The target is a DUF1905 domain-containing protein from Actinomycetes.

Target sequence: MAEKSALQFDARLRVAPEAASWTVFDVPGSRAFFGTGRPVRVTGTIDDQPVAITLMPIGNGAHVGPVKAATRAALGKAAGDLVRVRLNGPVA

Starting nanobody binder, numbered sequentially rather than by an antibody scheme: QLQLVESGGGLVQAGGSMRLSCAASGTITDYVMGWHRQAPGKQRELVAKILYDYTGYDDSVKGRFTISRDNTKNTVYLQMNSLKVEDTAVYYCAAFDYFRARYDYWGQGTQVTVSS

Backbone model:
Amino acid sequence: MAEKSALQFDARLRVAPEAASWTVFDVPGSRAFFGTGRPVRVTGTIDDQPVAITLMPIGNGAHVGPVKAATRAALGKAAGDLVRVRLNGPVA
Amino acid sequence: QLQLVESGGGLVQAGGSMRLSCAASGTITDYVMGWHRQAPGKQRELVAKILYDYTGYDDSVKGRFTISRDNTKNTVYLQMNSLKVEDTAVYYCAAFDYFRARYDYWGQGTQVTVSS
């Protein structure tokens, strides 16, 4: 049932040394929602802009979502800025 | 554990180009792979990194270097154009260990020397 739902949340972008210093957002509840501690490829939106993101594990089973430089430029956002994130659930 | 071997270094004139390769002993698909360099008397610095279609570059090489990978060959490349004497260094291929949160798998390095 919830597998087709989406995660929606606000996040502050940050440079994450634990994730190879990409600019990322944290993904609350990611292990429970995706059922895995491995990298997960997802689609969704950031501030309503469509994106495809590879979620990176960060050592404790949680994930971060790196945001490409081109996406950050299109949004006018950088580390320290708030974004609204929607990540679609896994598909069969 | 994952083993990495760099190749393609050598002597090149300033303004020239060179392509480095990094052959991995196993699948690199889900690794963040990076090229680092260490010039004499300096600390090792990240030059370029890649995860799937995400890339990142140090400002000193942006626009001149391109990192790429071929997952079917377990190989990472660094195309270096418009080379400068300041690019002279030993170049290392590395893979990021998610558990340890650092680049933990390293090649032995390949020397790149840019002459004026």

All structures and binding effects here are computed, and would need experiments to confirm them.

## Variant 1

How do V32A, K49Y, Y52H and F99M affect the favourability of binding? It is predicted to fall sharply, and no reliable complex emerges.

In the starting binder, Lys49 hydrogen-bonds to the target backbone at Ala20 and Ser21 and rests against Trp22. The binder's Val32 meets target Ala20, its Tyr52 meets target Arg41 and Thr54, and its Phe99 grazes target Gly59. Losing the lysine's bonds may matter, but the mutations cannot be separated. The starting design remains the current lead.

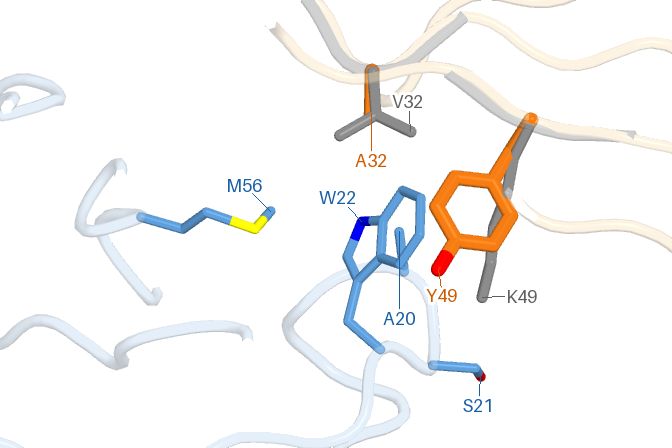
K49Y and V32A, laid onto the earlier pose, with old side chains gray, new ones orange and target Ala20, Ser21, Trp22 and Met56 blue. Dashes in these pictures mark polar contacts in a single prediction; a bond that most other predictions lack is treated as absent in the text.

## Variant 2

Are T29R, D30T, L51I and Y103P likely to strengthen binding? No, they are predicted to weaken it greatly.

The current lead sets Asp30 against target Pro39 and Leu51 against target Trp22 and Met56, while its Thr29 and Tyr103 make little or no contact. The variant cannot be placed with confidence. Isoleucine's branching may fit poorly, or proline may distort the CDR3 loop.

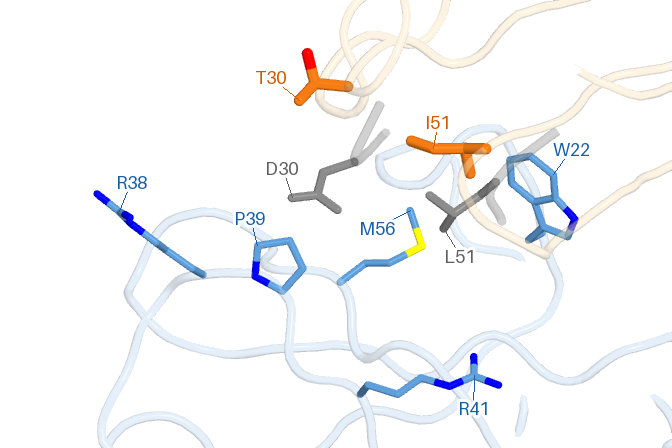
L51I and D30T beside target Trp22, Arg38, Pro39 and Met56.

## Variant 3

Is predicted binding lower or higher after T55I and G56E? Higher, and both mutations carry forward.

Binder Gly56 only brushes target Trp22, whereas Glu56 lies against that ring and forms a salt bridge with target Arg72. The binder's Val32 now reaches the tryptophan too. Position 55 stays peripheral with either residue, so the glutamate is the likelier contributor.

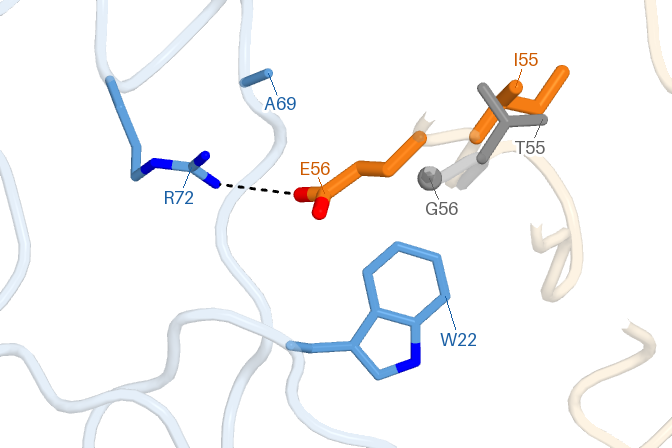
G56E and T55I near target Trp22, Ala69 and Arg72.

## Variant 4

Where does the variant with D53G and F96L land relative to the current lead? Far below it in predicted binding.

Binder Asp53 pairs with the positive charges of target Arg41 and Lys68, and binder Phe96 covers the target loop from Glu18 to Ala20. Glycine removes the charge and leucine the flat ring. Either could be costly, but there is no dependable model of this complex to tell which.

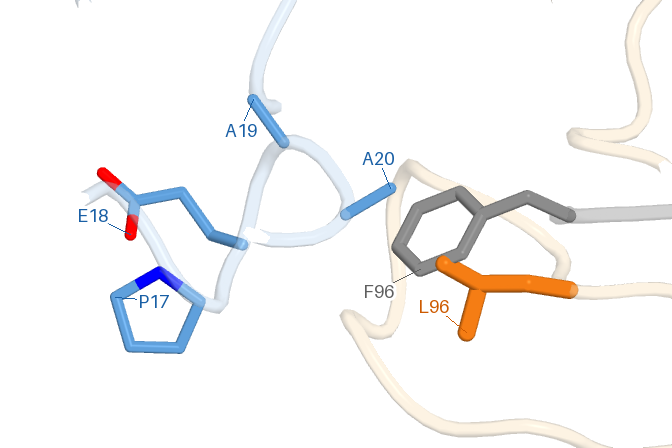
F96L beside target Pro17, Glu18, Ala19 and Ala20.

## Variant 5

Are D30L, I50V, L51M and A101K likely to hurt the interaction? Yes, it is predicted to weaken.

Binder Leu30 loses the aspartate's contact with target Pro39, and position 50 remains marginal. The binder's Met51 keeps target Trp22 and Met56 and adds Pro66, while its Lys101 gains a hydrogen bond to the backbone of target Ile58. These extra contacts do not explain the decline; the loss at position 30 may outweigh them.

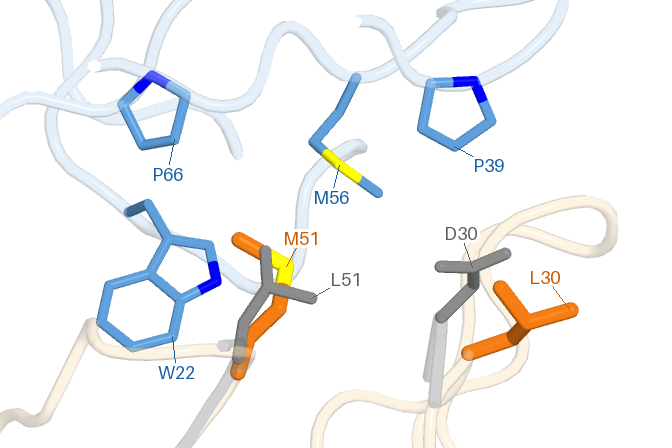
L51M and D30L with target Trp22, Pro39, Met56 and Pro66.

## Variant 6

True or false: D53E and A101V change binding very little? False; predicted binding deteriorates.

The longer Glu53 keeps the binder's salt bridge to target Arg41 and hydrogen-bonds to target Thr54, but no longer pairs its charge with target Lys68. Binder Val101 touches target Glu18 as alanine does. Elsewhere, the binder's Asp30 leaves target Pro39 and its Tyr54 loses a bond to the backbone of target Pro66, suggesting an unhelpful shift in fit.

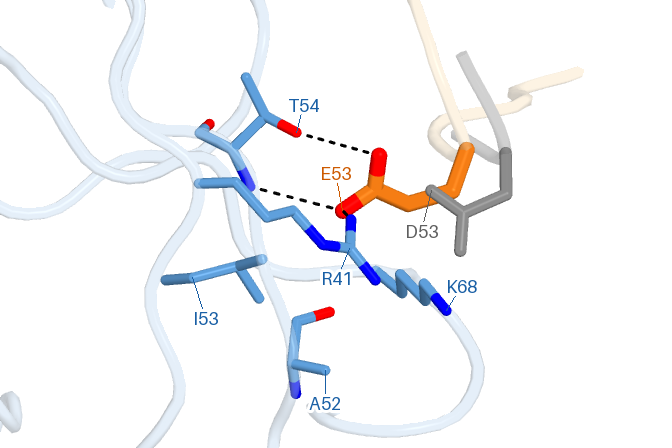
D53E among target Arg41, Ile53, Thr54 and Lys68.

## Variant 7

What happens to the favourability of binding with Y54F and Y98V? It drops steeply in the prediction, leaving no trustworthy bound arrangement.

In the current lead, Tyr54 nestles among target Trp22, Pro66, Val67 and Lys68 and hydrogen-bonds to the target backbone at Thr54 and Pro66. Binder Tyr98 merely skims target Pro57. Phenylalanine's missing hydroxyl is therefore a plausible cause, though valine could also reshape CDR3.

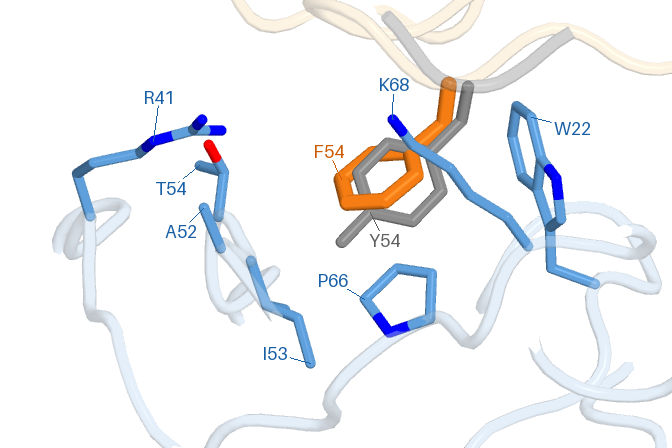
Y54F with target Trp22, Thr54, Pro66 and Lys68.

## Variant 8

Are V32I, L51F, D53E and D104A likely to strengthen binding? Yes, that is the prediction, and this variant becomes the current lead.

Binder Ile32 adds target Met56 to its contacts, and binder Phe51 extends beyond target Trp22 and Met56 to Pro39 and Thr54. The larger side chains probably fill this mostly nonpolar surface better. The binder's Glu53 again bonds to target Thr54, and position 104 makes no lasting contact.

There are trades: binder Glu56 exchanges its salt bridge with target Arg72 for a hydrogen bond to target Trp22, and binder Lys49 loses its bond to target Ser21.

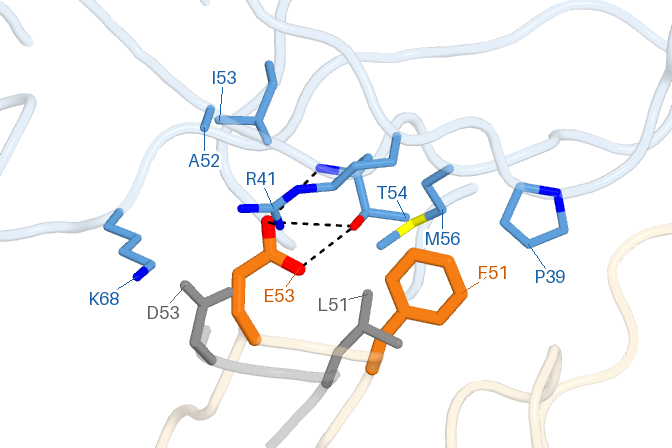
L51F and D53E facing target Pro39, Arg41, Thr54, Met56 and Lys68.

## Variant 9

Is modelled binding lower or higher after T29I, I32V, I55T and Y98G? Neither; it is essentially the same, so the current lead stays.

Binder Val32 still reaches target Ala20, Trp22 and Met56, while positions 29 and 55 remain at or beyond the interface's edge. Binder Gly98 gives up the tyrosine's packing against target Pro57. Unless opposing effects cancel, none of the replaced side chains seems essential here.

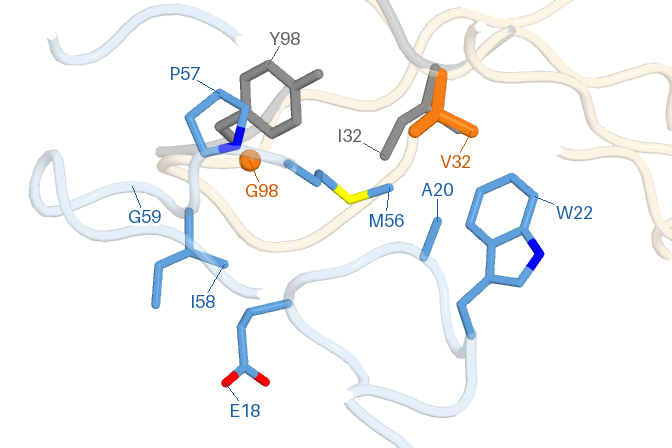
I32V and Y98G near target Ala20, Trp22, Met56 and Pro57.

## Variant 10

Where does combining I32V with F51L land relative to the current lead? Its computed binding is far below.

The binder's Leu51 loses the ring's contacts with target Pro39 and Thr54, and its Val32 no longer reaches target Met56. A salt bridge between binder Asp30 and target Arg38 also disappears. Since Val32 is tolerated alongside Phe51 in variant 9, losing the phenylalanine is the likelier cause.

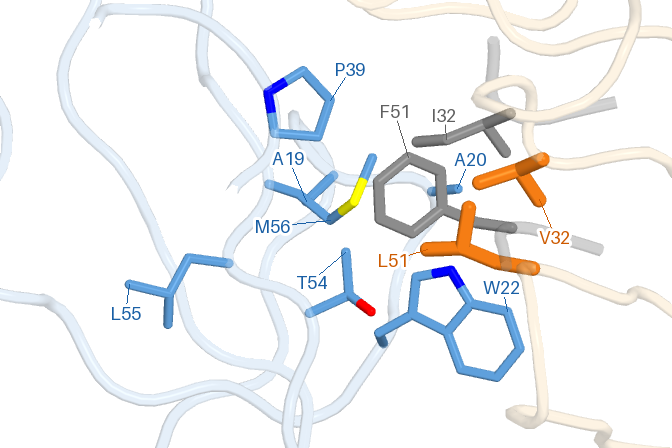
F51L and I32V beside target Ala20, Trp22, Pro39, Thr54 and Met56.

## Variant 11

Would Y52A and Y54F be expected to hurt the interaction? Yes, they probably weaken it.

Binder Ala52 still touches target Thr54 but falls short of Pro39. Binder Phe54 keeps the tyrosine's packing partners yet loses its hydrogen bonds to the target backbone at Thr54 and Pro66. As in variant 7, this suggests the hydroxyl is useful, although neither variant tests it alone.

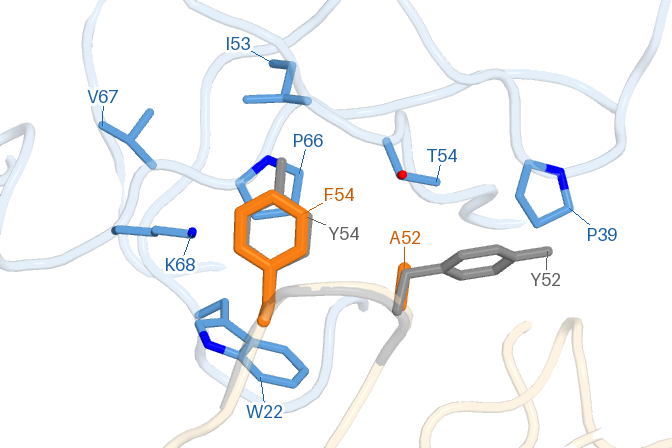
Y54F and Y52A with target Trp22, Pro39, Thr54, Pro66 and Lys68.

## Variant 12

True or false: F96I and Y98S leave binding nearly unchanged? False; it is predicted to deteriorate badly.

Binder Phe96 lies against target Glu18 and Ala20, whereas Ile96 holds no consistent contact. Binder Ser98 remains engaged, touching target Met56 and hydrogen-bonding to the backbone of target Pro57. The lost ring at position 96 looks the more probable cause, in keeping with variant 4.

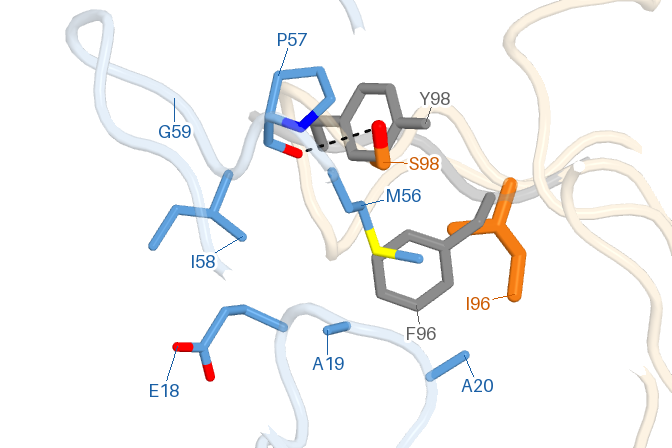
Y98S and F96I near target Glu18, Ala20, Met56 and Pro57.

## Variant 13

How do F51L and Y98I affect the predicted favourability of binding? It goes down by a wide margin.

Binder Leu51 again misses target Pro39 and Thr54. The binder's Asp30 also loses target Pro39, and its Ile32 loses target Met56. Binder Ile98 trades target Pro57 for Met56 and Ile58. The resemblance to variant 10 suggests that Phe51 supports its neighbours' packing as well as its own.

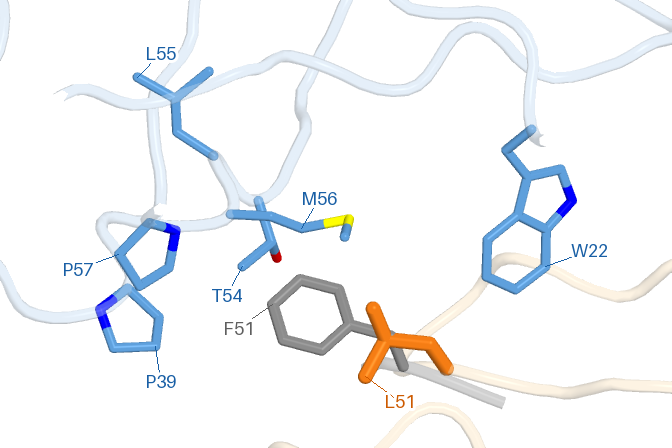
F51L among target Trp22, Pro39, Thr54 and Met56.

## Variant 14

Are Y98S and F99K likely to strengthen binding? Yes, predicted binding improves, and both enter the current lead.

In place of the tyrosine's contact with target Pro57, binder Ser98 hydrogen-bonds to the backbone of target Glu18 and touches target Ile58. Binder Lys99 meets target Gly59, where phenylalanine has no stable contact. The binder's Ile32 and Ala101 gain target Ala19 and Pro17 respectively, though its Phe51 loses target Thr54.

Y98S also appears in variant 12, so any benefit seems to depend on context, perhaps on retaining Phe96 or adding Lys99.

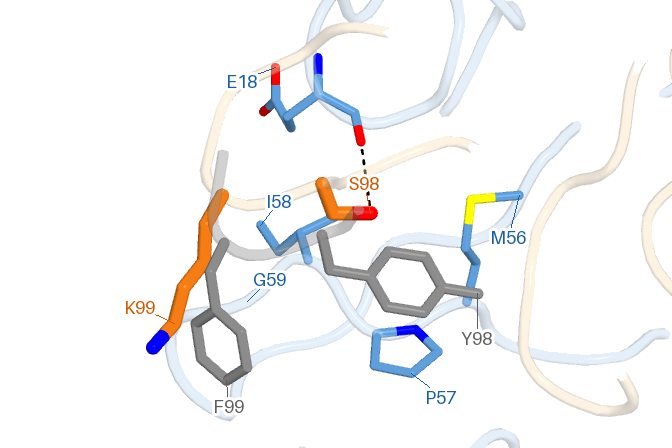
Y98S and F99K beside target Glu18, Pro57, Ile58 and Gly59.

## Variant 15

Is expected binding lower or higher after K49Y and I50V? Much lower, and the binder's placement becomes uncertain.

In the current lead, Lys49 bonds to the backbone of target Ala20 and rests on target Trp22, which binder Ile50 hardly reaches. Variant 5 keeps a defined complex with I50V, while both variants carrying K49Y lose it. A bulky tyrosine probably cannot replace lysine's slender chain and terminal amine here.

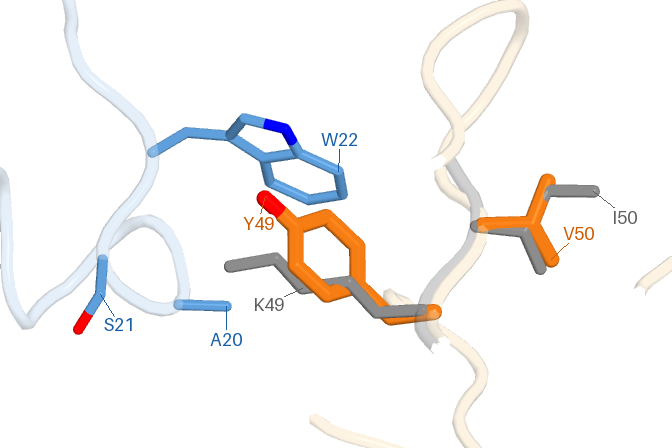
K49Y and I50V, laid onto the earlier pose, beside target Ala20, Ser21 and Trp22.

## Variant 16

Where does the variant with I32V, F51L, E56G and F96L land relative to the current lead? Far below it, by prediction.

Each mutation shrinks a binder side chain. Val32 loses target Ala19 and Met56, Leu51 loses target Pro39, Gly56 loses the hydrogen bond and most contact with target Trp22, and Leu96 keeps only target Ala20. Binder Ser98 also loses its bond to target Glu18. The damage is plausibly spread across the interface.

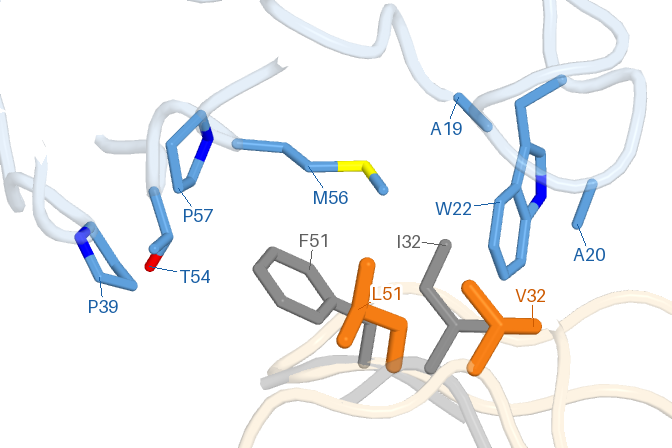
I32V and F51L with target Ala19, Ala20, Trp22, Pro39 and Met56.

## What does this target want from a binder?

The best design is variant 14, which carries V32I, L51F, D53E, T55I, G56E, Y98S, F99K and D104A. It is predicted to bind far better than the start, with a confidently modelled interface.

Final sequence: QLQLVESGGGLVQAGGSMRLSCAASGTITDYIMGWHRQAPGKQRELVAKIFYEYIEYDDSVKGRFTISRDNTKNTVYLQMNSLKVEDTAVYYCAAFDSKRARYAYWGQGTQVTVSS

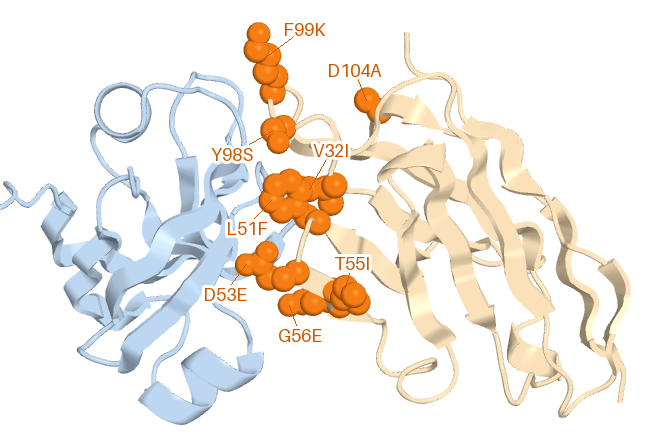
The whole final complex, with the target pale blue, the binder pale orange and side chains that differ from the start as orange spheres.

The predictions favor broad packing around target Trp22, Pro39 and Met56. On the binder, that means phenylalanine at 51, supported by isoleucine or valine at 32 and a glutamate at 56 that reaches the tryptophan. They also favor an aromatic Phe96 against the target loop from Glu18 to Ala20.

Around this core, they favor binder side chains that hydrogen-bond to the target backbone: Lys49, Tyr54 and, alongside Lys99, Ser98. Acidic residues at binder positions 30 and 53 complement target Arg38 and Arg41, and binder Tyr52 spans target Pro39 and Thr54. Binder positions 29 and 55 appear more forgiving.

The changes to avoid, by these predictions, are aliphatic replacements for the rings at 51 or 96, tyrosine at 49, loss of the hydroxyl at 54 and removal of the acids at 30 or 53. Because every variant combines mutations, each of these preferences remains an inference.